The target is an SMI1/KNR4 family protein from the Yersinia pseudotuberculosis complex.

Target sequence: MRNIVDDLSRVGKILGYMIHPKFTGHVEQHDFGRGIGAVQPDFGDQYLEFVSLMDGFIIDGYSVYGLSNYDEVHNELFEYNDEQTNILREAPELVVDEINYLIFIGSTGTDSFVYDVRTHKWEVRDRIAIDEAYESFDSLVEFLAAQLARIKADNDL

Starting minibinder sequence: RRYARIVERYMEKIATLPPDRADAAMQVLIRLFEAAARETDPEDLREGLRDLQRRYAAFRRRVERQ

Here is the predicted structure of the unmutated complex.
Amino acid sequence: MRNIVDDLSRVGKILGYMIHPKFTGHVEQHDFGRGIGAVQPDFGDQYLEFVSLMDGFIIDGYSVYGLSNYDEVHNELFEYNDEQTNILREAPELVVDEINYLIFIGSTGTDSFVYDVRTHKWEVRDRIAIDEAYESFDSLVEFLAAQLARIKADNDL
Amino acid sequence: RRYARIVERYMEKIATLPPDRADAAMQVLIRLFEAAARETDPEDLREGLRDLQRRYAAFRRRVERQ
Repeated sequence: MRNIVDDLSRVGKILGYMIHPKFTGHVEQHDFGRGIGAVQPDFGDQYLEFVSLMDGFIIDGYSVYGLSNYDEVHNELFEYNDEQTNILREAPELVVDEINYLIFIGSTGTDSFVYDVRTHKWEVRDRIAIDEAYESFDSLVEFLAAQLARIKADNDL
Repeated sequence: RRYARIVERYMEKIATLPPDRADAAMQVLIRLFEAAARETDPEDLREGLRDLQRRYAAFRRRVERQ
């Protein structure tokens, strides 16, 4: 984890993006609702390790949510997931069963970054057709390394 | 093409709903497209949003004639 975070910080600085500090606040138990619930140890262990080093990021249109708001943009993990749940309640007929098991962890303009509590996979999915997974990774470290590799490729680094 | 396919998939689901549920579902789908378009604006996404808005306007007109 630390090596990937150090590389993210280096690349973000080269490209002129603000690097978020480590999260030092208190993390309370959060019920994501749907089929997820409050206790997700595989997610929690990896995600909390990440935010303890860098509290989310926005680099070159790649966003991973942290536990704080930095730029008047509400890209906080729990707030974002609560809003997605509320939107889906308005039109439950649009919800496929899979959406009930996804923690939303970030986005690009056309894609959503998610953790699937059923498979324990970190995934890139279509932002609108959320049941279409384009990539799946076994760990948050591997997921972040793949996004960093794309950021580097997009910027000739 | 990507978003045209996505619109067709959702419209097939929506076509099975009572009018009040179809109305709510189409409004949510439009909001999802609009939110994505604010962050990135690829031509394919804009075409999908315009297509969905045209379908919603036609749907509203049919409901009002009944």

Nothing here is measured: every structure and every outcome is a computed prediction.

## Trial 1

K13E, F33Y and E39R in the starting binder, the first parent: good idea or bad idea?

Result: Bad idea; predicted binding drops, and the model cannot place the binder reliably. In the parent, K13 only grazes the target, F33 rests on target I128, and E39 forms a salt bridge with target R127. Arginine at 39 may repel R127, though that change is not tested alone.

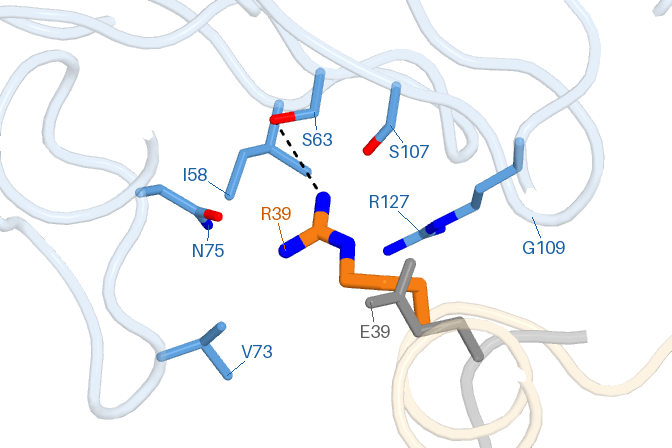
E39R, with the old side chain gray, the new one orange, and target residues, including G109 and R127, blue. Here and below, any dashes link polar atoms that lie close in one sampled model; the text follows the consensus of the predictions, so the two can differ.

## Trial 2

What do R2E, L29Y and L32V do to complex formation?

Result: Complex formation is predicted to be disfavoured, with no dependable pose. Binder L29 and L32 make only slight contact, whereas R2 pairs with target D111 and D126. A glutamate facing those two acids is a plausible cause.

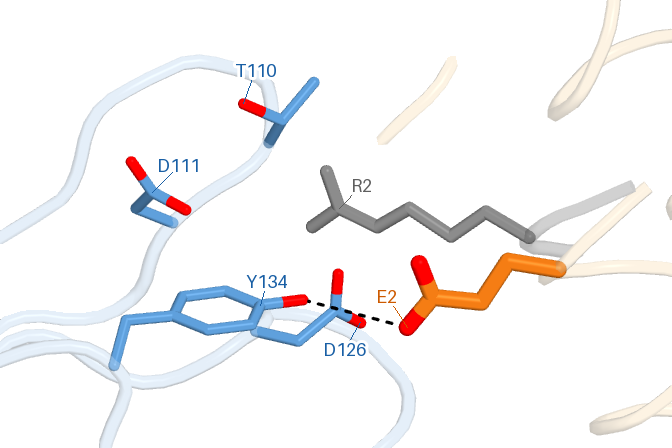
R2E beside target T110, D111, D126 and Y134.

## Trial 3

Do Y10L and A36H do anything to binding at all?

Result: Yes, they are predicted to weaken it, and the pose becomes uncertain. Binder Y10 lies against target L94 and hydrogen-bonds to the backbone of target I128, while A36 skims target G109, R127 and I128. Leucine lacks both ring and hydroxyl, and histidine may be too bulky at 36.

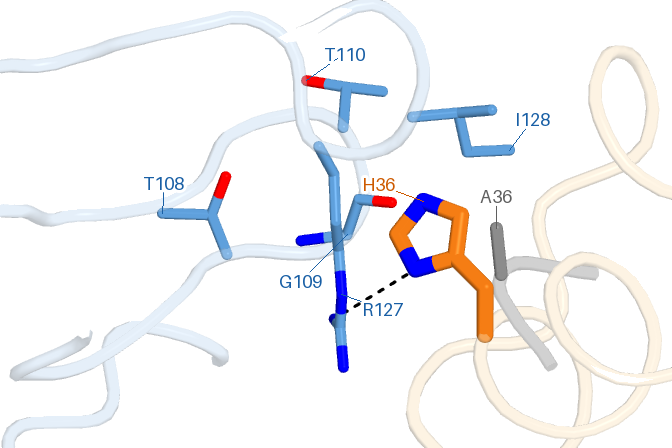
A36H near target G109, T110, R127 and I128.

## Trial 4

Would ordering L17M, R21M and L29F give me a better binder?

Result: No, a far worse one is predicted, with no reliable placement. Binder L17 and R21 both lean on target E93, and R21 adds a salt bridge to it and a hydrogen bond to the target's E90 backbone. Methionine can make neither bond, which may explain the loss, although the new ring at 29 could contribute.

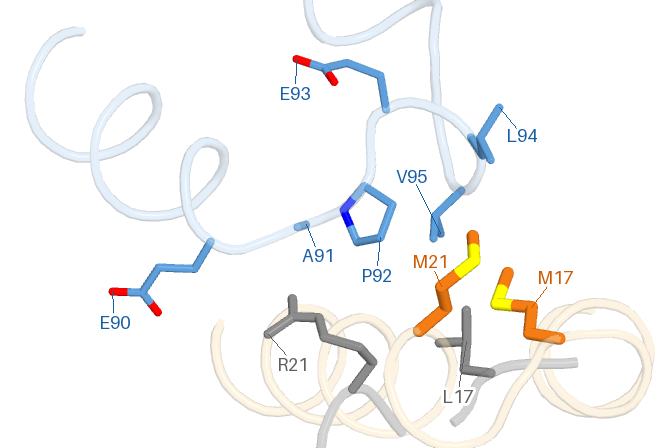
R21M and L17M along target residues E90 to V95.

## Trial 5

Are R21K, L32T and L45R a gain-of-affinity combination?

Result: No, predicted affinity falls sharply, and no trustworthy pose emerges. Lysine keeps the charge at 21 but may not reach target E90 and E93 as arginine does. The other changes put polar groups where two binder leucines brush the hydrophobic target I128.

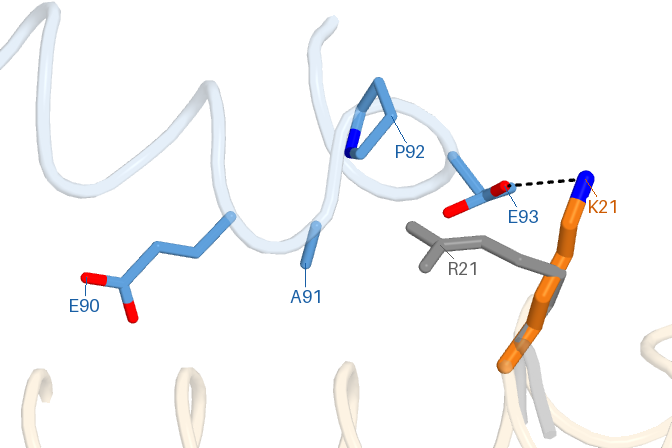
R21K beside target E90, A91, P92 and E93.

## Trial 6

Could you check whether the R9Y, I14N, A25S version binds better than the parent?

Result: It is predicted to be a much poorer binder, with an unresolved pose. Binder R9 pairs with target D131 and E132 in the parent, and I14 and A25 both sit against target L94. Surrounding that leucine with polar side chains may be costly.

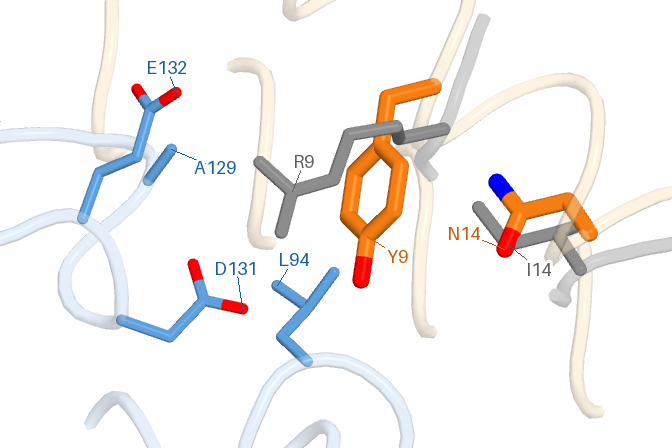
R9Y and I14N with target L94, A129, D131 and E132.

## Trial 7

Y10F, A24V and A36V: good idea or bad idea for binding?

Result: Good idea; predicted affinity rises, and this becomes the parent. Binder F10 gives up a hydrogen bond to the target backbone but now lies against target I128 and A129 as well as L94. V36 meets target T110, R127 and I128, where alanine hardly reached, while V24 only grazes target E90. Binder R2 also gains a hydrogen bond to target T110, and Y3 settles against target D126. Fuller nonpolar packing probably helps, but no single change can claim the gain.

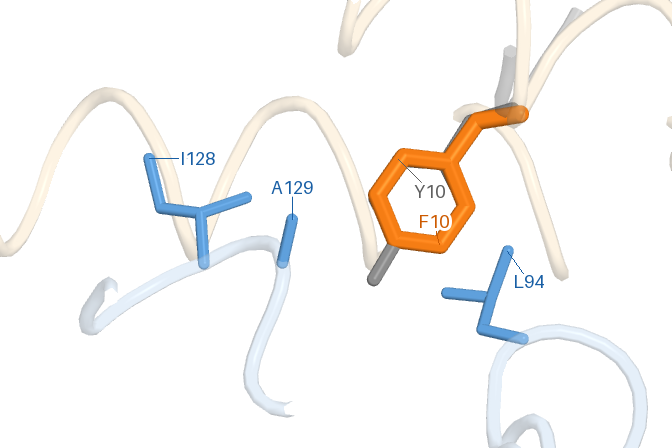
Y10F with target L94, I128 and A129.

## Trial 8

How do Y3M, F10W and R31A affect complex formation?

Result: It is predicted to be strongly disfavoured, with no clear docking position. Methionine cannot keep the hydrogen bond from binder Y3 to target D126, nor alanine the salt bridge from R31 to target E90. Tryptophan may also overfill the space by target L94, I128 and A129.

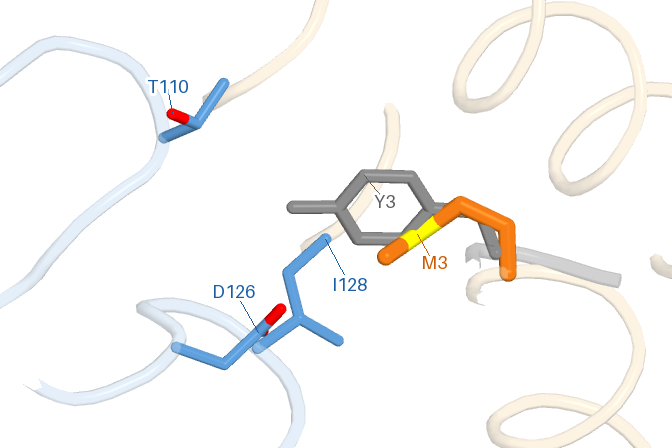
Y3M near target T110, D126 and I128.

## Trial 9

Do R2M, Y3N and F10Y make any difference to binding?

Result: Yes, they greatly weaken predicted binding and leave the pose in doubt. Binder R2 and Y3 both engage target T110 and D126 in the parent, so replacing them together may loosen that end of the first helix. F10Y simply restores the starting residue.

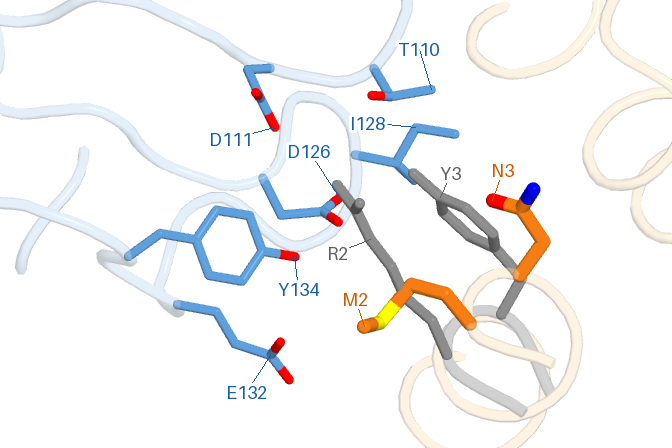
R2M and Y3N with target T110, D111, D126, I128 and Y134.

## Trial 10

Would I get a better binder by ordering R9E, F10Y and K13R?

Result: No, a roughly equivalent one is predicted, so the parent stays. Binder position 9 loses its salt bridges and puts a like charge near target E132. Y10 trades some packing for its hydrogen bond to the target's I128 backbone, and R13 bonds to the backbone of target L94 instead of V95. Either those salt bridges matter little or the other changes compensate.

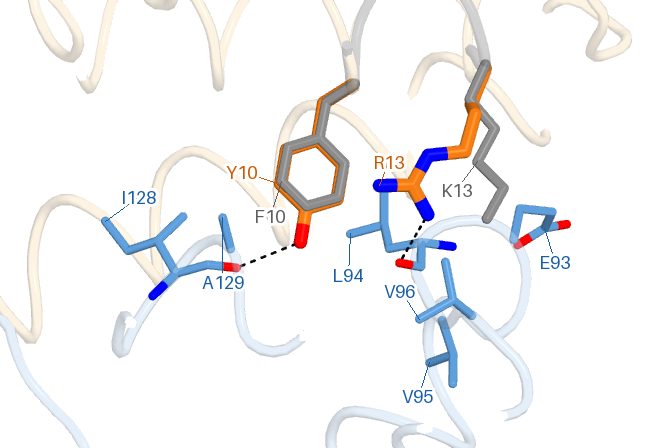
F10Y and K13R near target L94, V95, I128 and A129.

## Trial 11

Do R2Y, R5N and F33M bring a gain in affinity?

Result: No, predicted affinity is about unchanged, and the parent is kept. Binder Y2 loses arginine's salt bridges but rests on target D126 and still hydrogen-bonds to target Y134. N5 lets go of target E132, M33 stays on target I128, and Y3 gains a hydrogen bond to target T110. These salt bridges seem replaceable when other contacts remain.

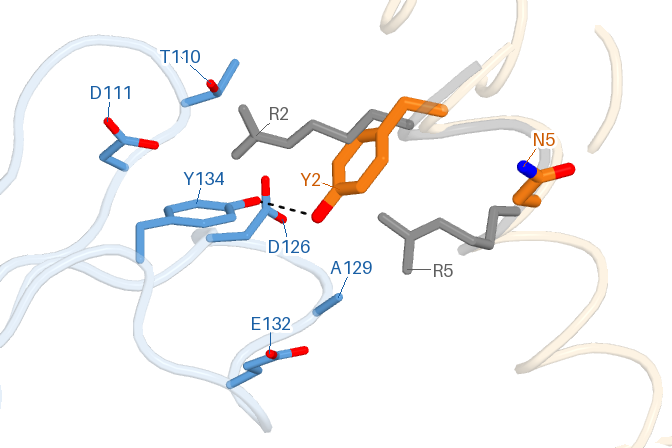
R2Y and R5N with target D111, D126, E132 and Y134.

## Trial 12

Is the Y3R, R9E, L29E version a better binder than the parent?

Result: No, it is predicted to be far poorer and cannot be placed with confidence. The binder loses the Y3 ring that covers target T110, D126 and I128, and E29 brings a charge near target L94 and I128. Since R9E is tolerated in trial 10, the other two changes are likelier causes.

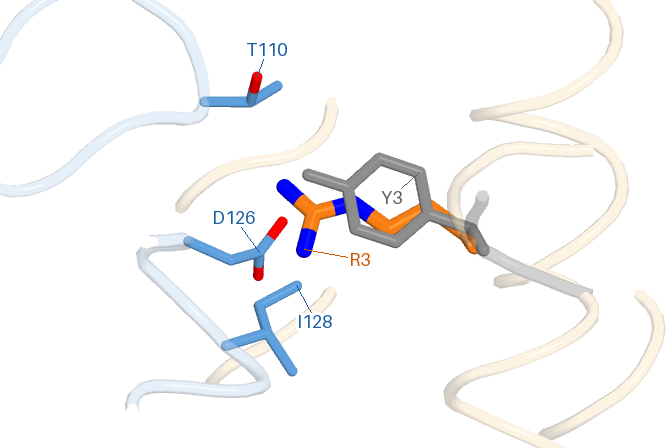
Y3R, laid onto the earlier design's pose, with target T110, D126 and I128.

## Trial 13

I6F, L29A and R31L: a good or a bad idea?

Result: Bad idea; predicted binding drops steeply, with no convincing pose. Binder I6 fits against target A129, where phenylalanine may be too large. Alanine shrinks a side chain bordering target L94 and I128, and L31 cannot form a salt bridge with target E90.

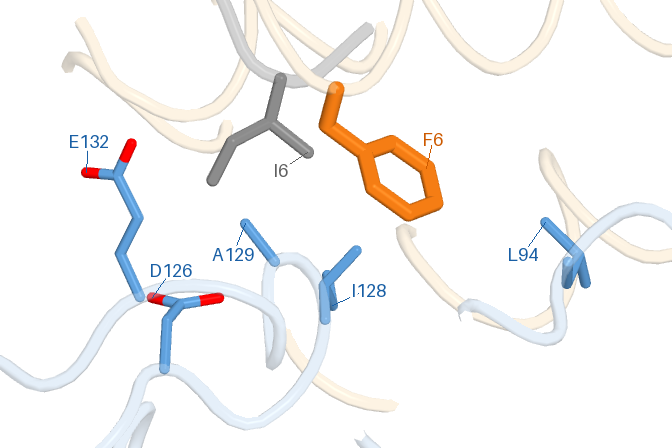
I6F among target L94, D126, I128, A129 and E132.

## Trial 14

What would you predict for complex formation with Y3L, V36L and P42Q?

Result: It is predicted to be disfavoured. Binder L3 keeps target I128 but loses target T110 and D126, while L36 and Q42 also give up packing on T110. Binder R2 loses several contacts, including its salt bridge to target D111. The shared retreat from T110 suggests a poorer fit against that target loop.

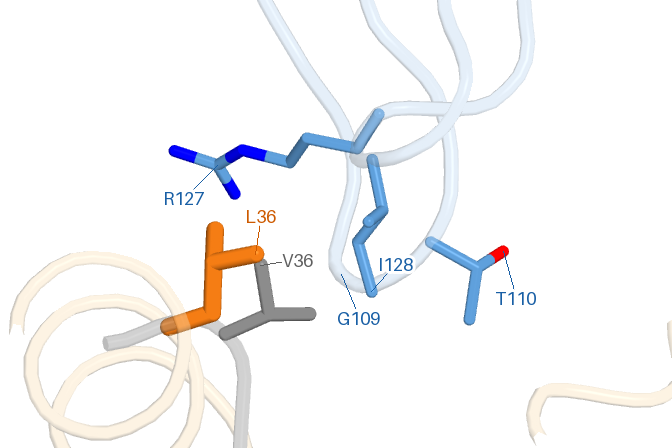
V36L with target G109, T110, R127 and I128.

## Trial 15

Do Y3E and F10V affect binding at all?

Result: Yes, predicted binding is much weaker, and the pose is unreliable. Two binder rings that cover target I128 disappear together. Glutamate may also repel target D126, and valine is probably too short to span target L94, I128 and A129.

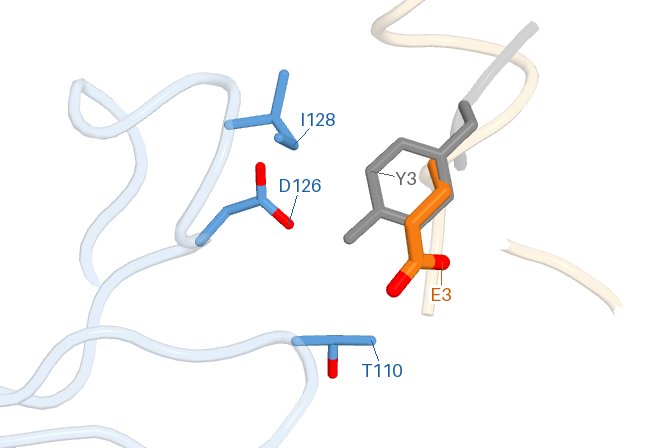
Y3E beside target T110, D126 and I128.

## Trial 16

Would ordering A25Y and R31Q improve on the binder I have?

Result: No, a worse binder is predicted. Y25 reaches target E93 as well as L94, but Q31 loses the salt bridge to target E90. Binder I14 leaves target L94, and R21 and V28 lose contacts with E90, suggesting that the large ring displaces its neighbours.

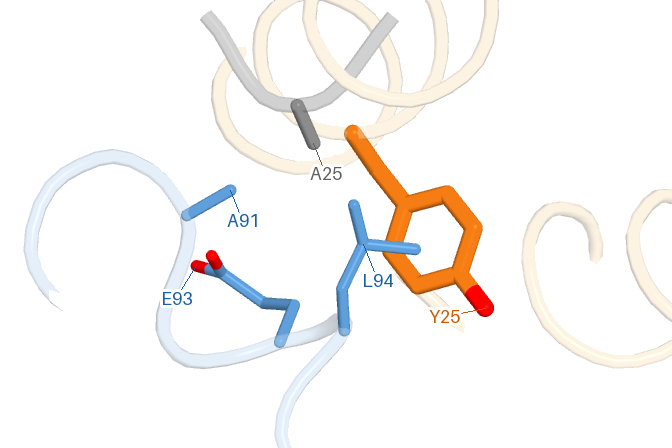
A25Y near target A91, E93 and L94.

## Trial 17

Are V7K, Q27R and T40V gain-of-affinity changes?

Result: Yes, together they improve predicted affinity and give the new parent. Binder V40 rests on target G109 and T110 just as threonine does, and positions 7 and 27 make no lasting contact before or after. Binder I6, V24 and E39 gain packing on target I128, E90 and G109 respectively, while R2 and Y3 lose some contacts. Added positive charge may suit this acidic target, but the contacts do not settle the cause.

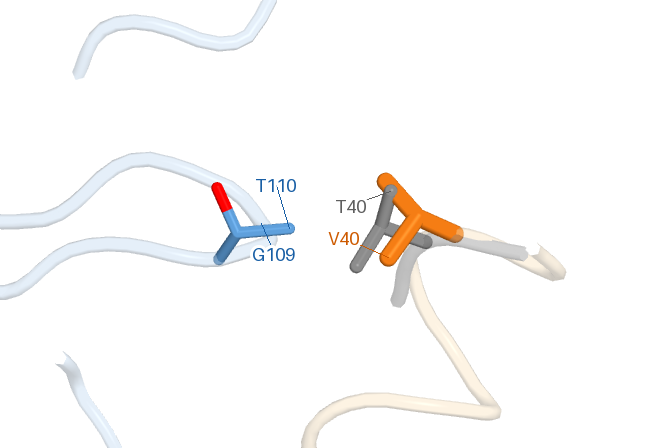
T40V beside target G109 and T110.

## Trial 18

Could you check whether the R21H, L32V, A35Q version beats the parent?

Result: It is predicted to be a far poorer binder. H21 hydrogen-bonds to target E93 but loses the salt bridge and the bond to the target's E90 backbone. V32 still meets target I128, Q35 makes no lasting contact, and binder V24, V36 and E39 each lose some packing. Losing arginine is the likeliest cause, in line with trials 4 and 5.

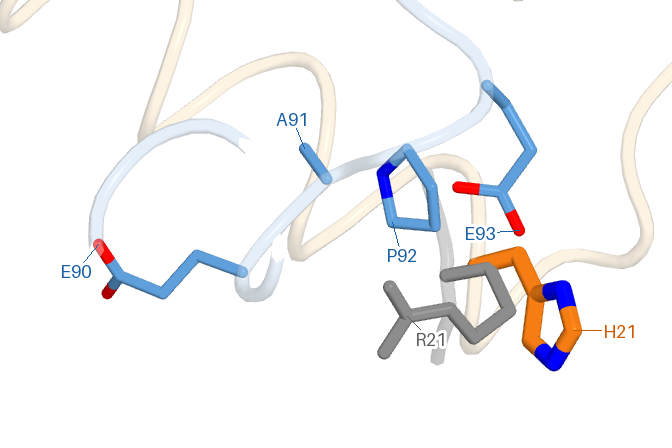
R21H with target E90, A91, P92 and E93.

## Trial 19

K13E and P42I: good idea or bad idea?

Result: Good idea; predicted affinity rises, and both changes are kept. Binder position 13 only grazes target E93 before and after, and I42 just brushes target T110, where the parent's proline has no steady contact. Such light contacts do not explain the gain. K13E also appears in the losing trial 1, so a change cannot be judged by one combination.

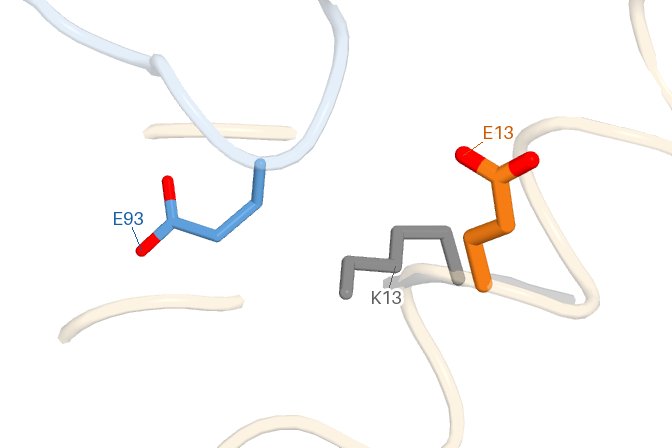
K13E beside target E93.

## What this target wants

The best design comes from trial 19 and is predicted to bind far better than the start. It carries V7K, Y10F, K13E, A24V, Q27R, A36V, T40V and P42I.

Final sequence: RRYARIKERFMEEIATLPPDRADVAMRVLIRLFEAVAREVDIEDLREGLRDLQRRYAAFRRRVERQ

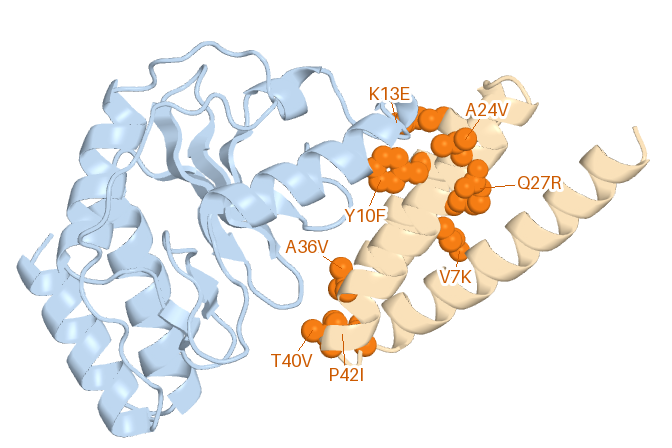
The final complex, with the target pale blue, the binder pale orange, and side chains that differ from the start as orange spheres.

The predictions favour close nonpolar cover of target L94, I128 and A129, supplied by binder Y3, I6, F10, I14, A25, V28, L32, F33 and V36. They favour tyrosine at 3, phenylalanine or tyrosine at 10, a small side chain at 25, and valines at 36 and 40 against target T110.

Around this core, they favour binder R21 facing target E90 and E93, R31 facing target E90, and E39 facing target R127; every variant replacing one of these fares worse. The salt bridges from binder R2, R5 and R9 appear more negotiable.

Because changes always come in groups, each preference is an inference. On that footing, the predictions argue against acids at binder positions 2 and 3 near target D126, polar replacements at 14 and 25 against target L94, and bulkier side chains at 6, 10, 25 and 36.